User: The target is a GGDEF domain-containing protein from Holdemanella, possibly just one domain: MTGISNRRSREKMIERVLNNKVSGMMCLVDCDKFKSINDTYGYMAVDEVIVAIAHTLQKSCRDKDVAMRLGGDEFALFIPGVTERKCANAFFKRLFENLKQIQIESIKDHPIIMSLGLAFMMEKKN

The starting 68-residue minibinder is: MRFPSRSFELLVELALERGWNVYAEHMKISVYPDGSIRVVLLAGYDGDGEFYPVKREYDSEELDEFLE

Structure prediction before any mutation:
């Protein structure tokens, strides 16, 4: 998996989402500190973290929301109709509740750290 | 301004090229073994200009402030 291939795949995924959507919130997620987790707990623990994050993100989405894996350790969510931060409260409450339920016995001394990019998008500038 | 996620920058740039209005934030969420959560806001974008740095942290007792 090369950096050029990953960038182009992400661009096409984002374009597809934008082409088919009304306004809403797009969230891009990846997991930080894989090297630290791998060095301390091994590669199997890294896989367990990725699976846990994927399940947590999917559980935090409602029927109209979209969750997809972009490849590797990256995920994309789209929450239609959420065009400003205050409208995202319900999603974040579900996310926090589901995150607290993550239990991975093999990494009980290390935090799980996610990087999130949120974009609140409205279809027209005027 | 630079921040750690290229996917975040790419998303914003692509939406802006399409003529969309975009507000954006970049953050980290940590889940600790004891179930506590910490949120760190790292950068924001107000729909014009460049991303700006933000250094705002919320621990588990402060998550209601993050939601506001």
């Amino acid at each position: 998996m090369t950096g050029i291939s990953n960038r182009r795949s992400r661009e096409k995924m984002i374009e597809r989402v934008l082409n088919n959507k009304v306004s809403g919130m797009m969230c891009l997620v990846d997991c930080d500190k894989f090297k630290s987790i791998n060095d301390t707990y091994g590669y199997m623990a890294v896989d367990e973290v990725i699976v846990a994050i994927a399940h947590t993100l999917q559980k935090s989405c409602r029927d109209k929301d979209v969750a997809m894996r972009l490849g590797g350790d990256e995920f994309a969510l789209f929450i239609p109709g959420v065009t400003e931060r205050k409208c995202a409260n319900a999603f974040f409450k579900r996310l926090f509740e589901n995150l607290k339920q993550i239990q991975i016995e093999s990494i009980k001394d290390h935090p799980i750290i996610m990087s999130l990019g949120l974009a609140f998008m409205m279809e027209k500038k005027n | 301004m630079r921040f750690p996620s290229r996917s975040f920058e790419l998303l914003v740039e692509l939406a802006l090229e399409r003529g969309w209005n975009v507000y954006a934030e970049h953050m980290k969420i940590s889940v600790y073994p004891d179930g506590s959560i910490r949120v760190v806001l790292l950068a924001g974008y107000d729909g014009d200009g460049e991303f700006y740095p933000v250094k705002r942290e919320y621990d588990s007792e402060e998550l209601d402030e993050f939601l506001e």

Where do they meet?

Model: The binder's first strand pairs with the target strand spanning I112 to M122. Its first helix lies against target I14, L18 and L28, while its second strand and helix cover target F92 and F96. All structures here, and every gain, loss or tie, are computed rather than measured. Each variant edits the baseline, the best design so far.

User: Is the W20H/V31M variant a weaker or stronger partner for the target?

Model: Neither, in the prediction, so the baseline stays. On the first strand, H20 keeps target K21 and M121 but loses tryptophan's other contacts, at no evident cost. Binder M31 meets target L99 as valine does.

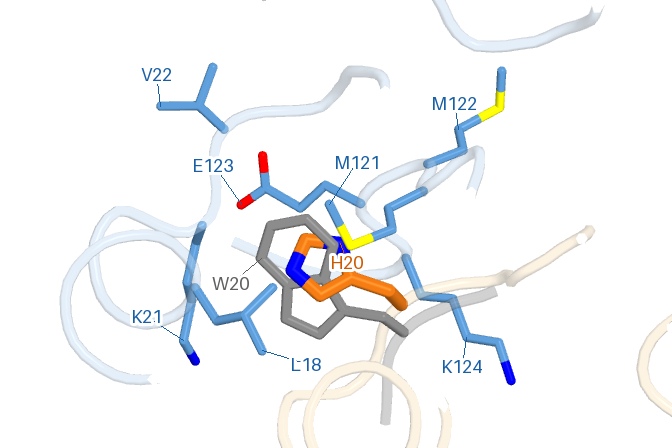
W20H near target L18, K21 and M121, with the old side chain gray, the new orange and target residues blue. The close-ups each come from a single predicted structure, whose polar contacts are dashed; the text goes by what most predictions agree on, which may be fewer bonds.

User: Does F8Y/Y32F strengthen the binder's hold?

Model: No, predicted binding weakens. In the first helix, Y8 hydrogen-bonds to target L118's backbone instead of packing against that residue, while binder F32 retains target P111. The hydroxyl at 8 may suit this greasy patch poorly.

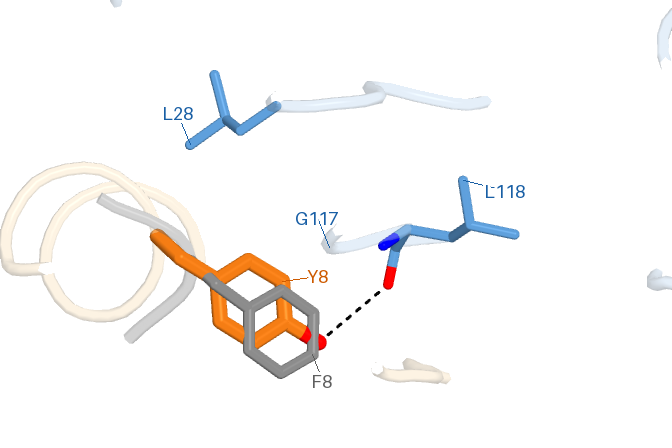
F8Y beside target L28, G117 and L118.

User: Which direction does binding move with A24F/L67S?

Model: Downward, as modelled. Binder F24 gains target A119, but S67 in the second helix gives up target F92 and K93. Serine is probably too small and polar to cover them.

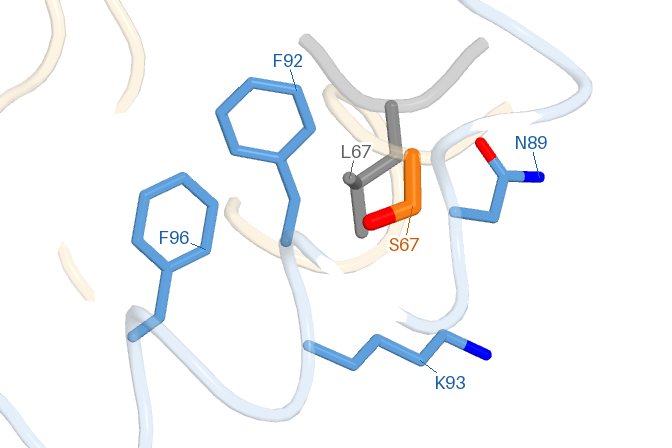
L67S beside target N89, F92 and K93.

User: Tell me whether L11K/G19I binds better or worse than the baseline.

Model: Worse, by prediction, and the binder shifts. Its K11 abandons hydrophobic target I14, M26, L28 and A119 for a salt bridge with E15, plausibly to avoid burying a charge. Binder I19 reaches target A119 and M121.

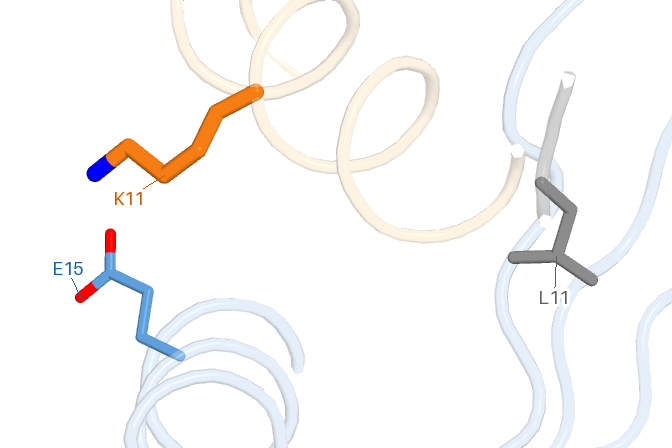
L11K near target E15, with the old binder overlaid on the new pose.

User: Is binding impaired by W20F/E68Q?

Model: Not at all; predicted binding is enhanced, and this becomes the baseline. Binder F20 keeps target K21 and M121 through E123 but loses L18 and V22, while the terminal Q68 only grazes target K86. These contacts don't readily explain the gain.

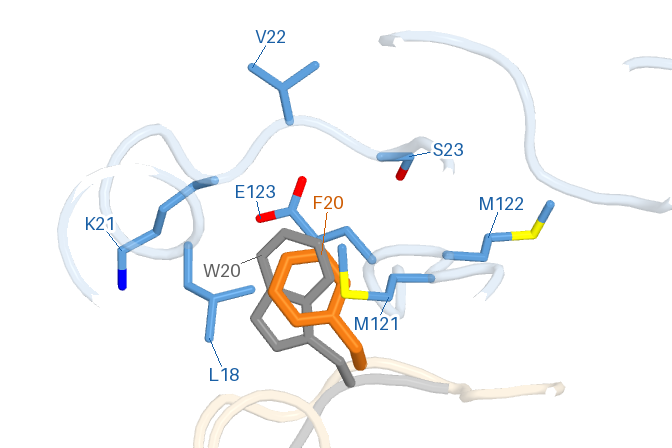
W20F among target K21, M121, M122 and E123.

User: Does H26Y/M27L make a weaker or stronger partner?

Model: Stronger, the prediction suggests, so both edits join the baseline. Where histidine hardly reaches the target strand, Y26 lies across its S115, L116 and G117. Binder L27 keeps the backbone pairing and trades packing against target F92 for L116. Broader coverage of the strand may help.

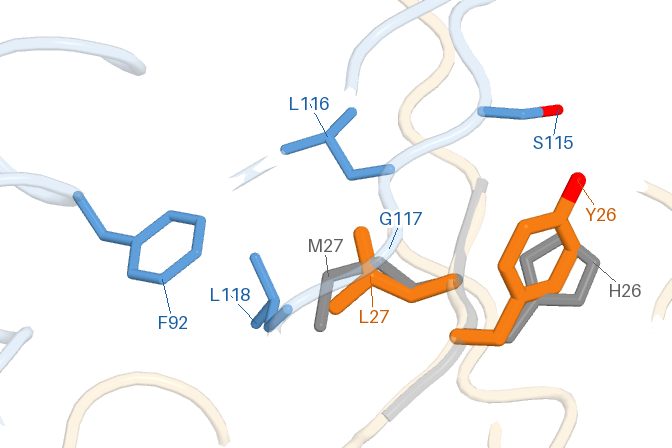
H26Y/M27L beside target F92 and S115 through L118.

User: Does A24L/V39A tighten the hold?

Model: No, computed binding gets weaker. Binder L24 gains target A119, but A39 on the second strand loses target F96, and binder Y26 loses target S115 and L116. Both variants with bulk at 24 fall behind, though neither isolates it.

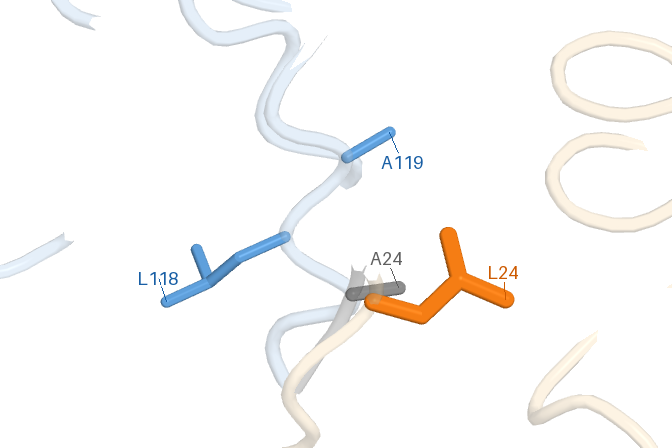
A24L beside target L118 and A119.

User: Which way does G19L/F20M move binding?

Model: Downward, in the prediction. Binder L19 loses the glycine's backbone hydrogen bond to target K124, and M20 loses target L18, K21 and E123. This loop may need glycine's flexibility with a ring beside it.

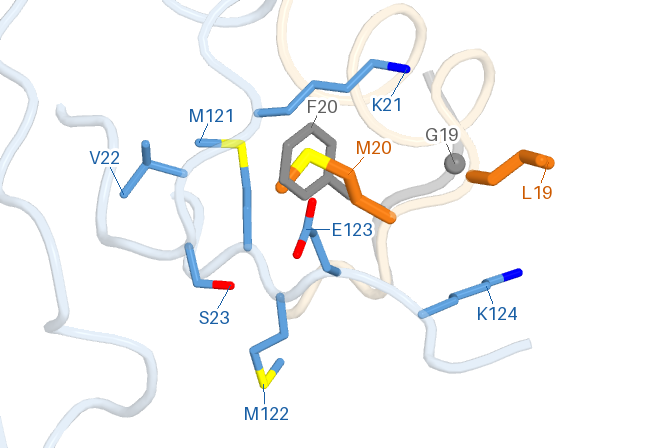
G19L/F20M near target K21, M121 and K124.

User: Tell me whether L27A/I29P leaves binding better or worse.

Model: Worse, as computed. Both keep backbone bonds to the target, but A27 no longer packs against target L116 and L118. Proline, lacking an amide hydrogen, may also strain the binder's strand.

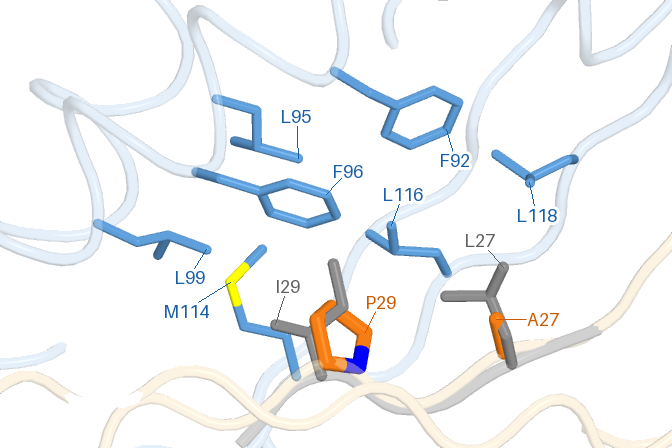
L27A/I29P near target M114, L116 and L118.

User: Is binding impaired by E25D/I29V?

Model: No, it's predicted to be preserved, and the baseline stays. Though shorter, binder D25 still forms a salt bridge with target R85, and V29 still touches target M114 and L116.

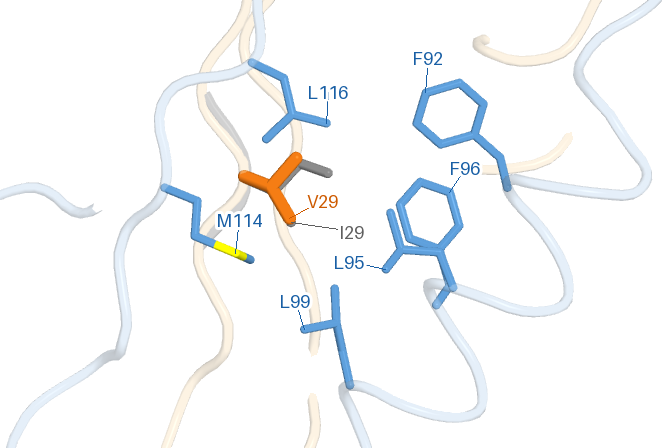
I29V near target F96, M114 and L116.

User: Is N21L/L27W a weaker or stronger partner?

Model: Weaker, as modelled. Binder L21 shifts its packing from target K124 to M122. Binder W27 adds target R85 and F92, but binder F66 loses target F92 and F96, suggesting that the large indole crowds it out.

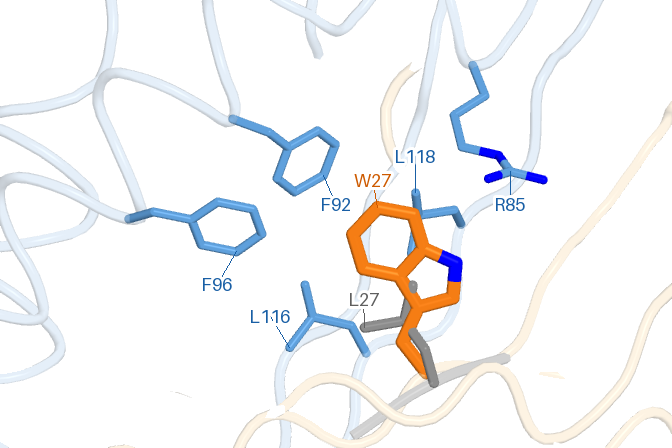
L27W among target R85, F92, L116 and L118.

User: Does R18Q/F66S strengthen binding?

Model: No, predicted binding gets far weaker. Binder Q18 loses arginine's salt bridge to target E15 and its contact with L18. Binder S66 leaves target F92 and F96 and only brushes R85. Each binder helix apparently loses an anchor.

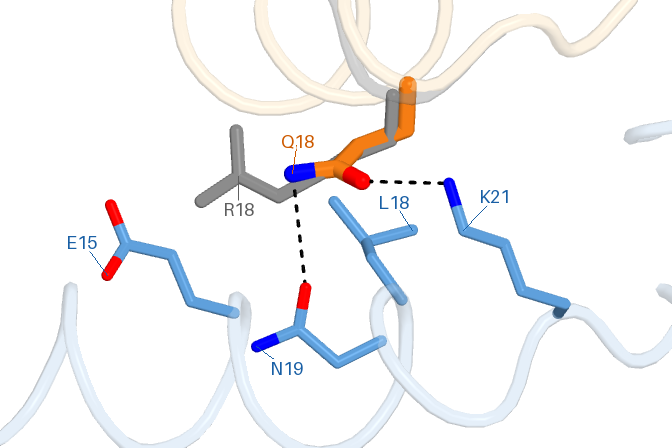
R18Q near target E15, L18, N19 and K21.

User: Where does binding go with L11V/E25M?

Model: Downward, by computation. Binder V11 adds target I14 and L28, and M25 adds target L118 and F120. However, the salt bridge to target R85 disappears and binder Y26 loses contacts, which may outweigh the extra packing.

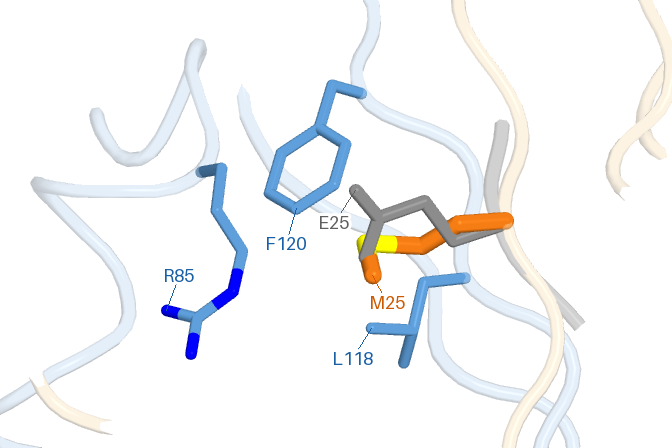
E25M beside target R85, L118 and F120.

User: Tell me whether S5I/A15R does better or worse than the baseline.

Model: Far worse, in the prediction. Binder position 5 stays peripheral, while R15 loses alanine's contact with target M121 and finds no stable partner. A long, charged side chain probably fits badly on this hydrophobic surface.

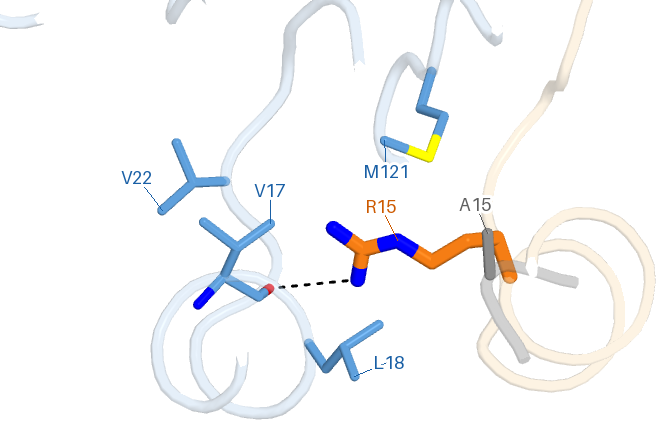
A15R near target V17, L18, V22 and M121.

User: Does F20Y/V22P impair binding?

Model: Yes, predicted binding is severely impaired. Binder Y20 keeps the ring's contacts and adds hydrogen bonds to the target backbone, while position 22 makes little contact either way. That doesn't explain the drop; proline may disturb the pairing strand.

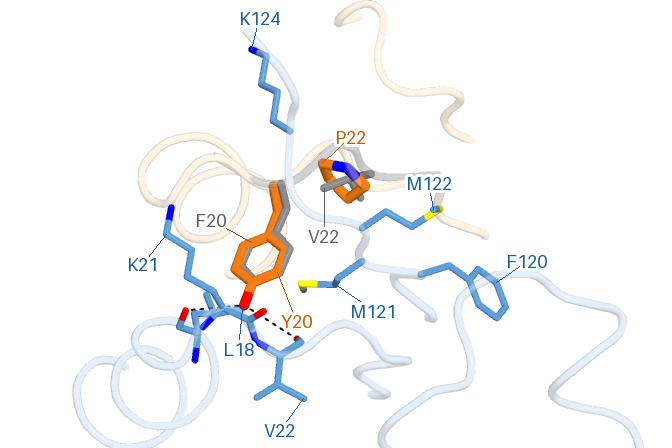
F20Y/V22P near target L18, K21, F120 and M121.

User: Is F8A/I37T a weaker or stronger partner?

Model: It's expected to be weaker. Binder A8 loses all the ring's packing against target L28 and G117 through A119. On the second strand, T37 keeps target F96 but loses K100. Either loss could matter.

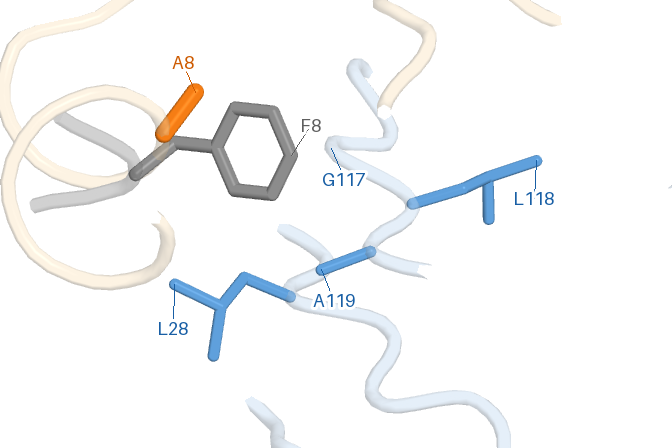
F8A beside target L28 and G117 through A119.

User: Does F8D/S30P strengthen the hold?

Model: No, modelled binding weakens. Binder D8 only skims target L28 and G117, a poor setting for a charge. Binder P30 remains marginal, but its neighbours L27 and I29 lose packing, so proline may contribute.

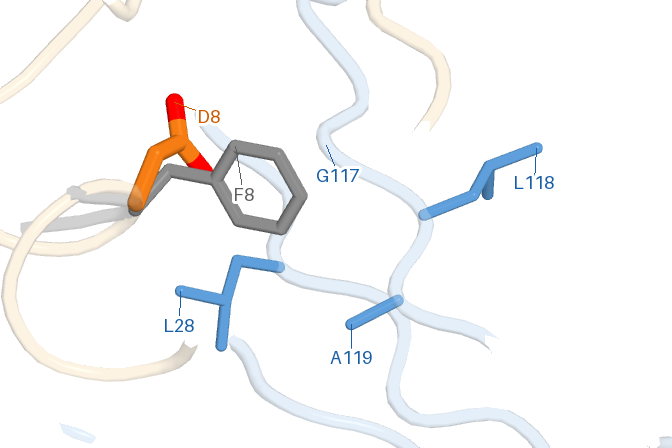
F8D beside target L28 and G117 through A119.

User: Which direction does V39I/F66Q take binding?

Model: Downward, as predicted. Binder I39 keeps target F96, whereas Q66 loses target R85, F92 and F96. A polar side chain again seems a poor match for those rings.

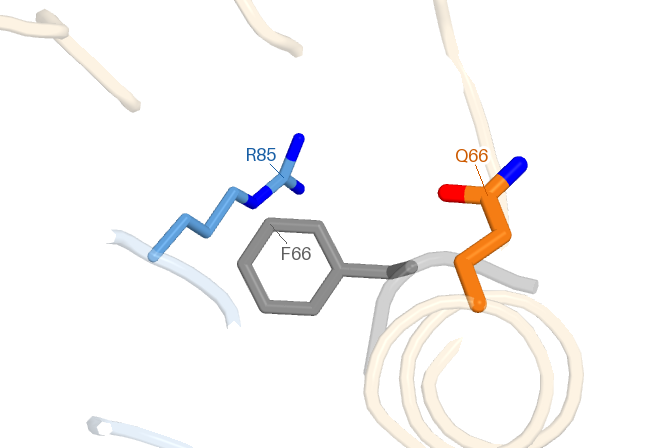
F66Q near target R85, with the old binder overlaid on the new pose.

User: Tell me whether L27M/Q68E binds better or worse.

Model: Neither; predicted binding is about equal, and the baseline stays. Binder M27 keeps target L116 and L118, and E68 hardly touches anything. Both edits restore starting residues, suggesting that W20F and H26Y account for the earlier gains.

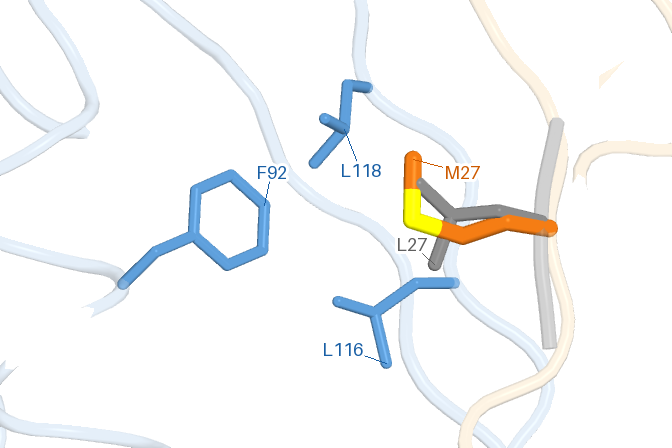
L27M beside target F92, L116 and L118.

User: Which design is best overall?

Model: The one carrying W20F/H26Y/M27L/E68Q, which is predicted to bind far better than the start, with a confidently modelled interface: MRFPSRSFELLVELALERGFNVYAEYLKISVYPDGSIRVVLLAGYDGDGEFYPVKREYDSEELDEFLQ

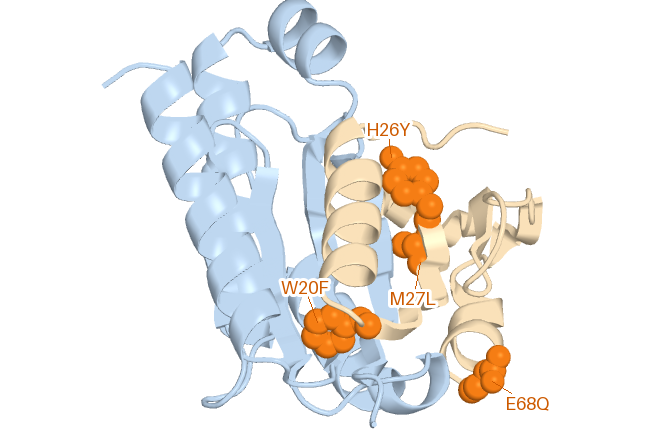
The final complex, with the target pale blue, the binder pale orange and changed side chains as orange spheres.

User: What does this target want from a binder?

Model: The predictions favor a strand paired along the target's own, flanked by hydrophobic packing, though paired edits leave individual roles inferred. On that binder strand, they favor F20, Y26, an acid at 25 facing target R85, and moderate hydrophobics at 27 and 29. Around it, they favor binder F8, a hydrophobic 11, small A15, flexible G19, and R18 opposite target E15. Binder I37, V39, F66 and L67 cover the target's F92 and F96 patch.

They disfavor proline in the pairing strand, charge at binder 8, 11 or 15, bulk at 24, alanine or tryptophan at 27, and polar residues at 66 or 67.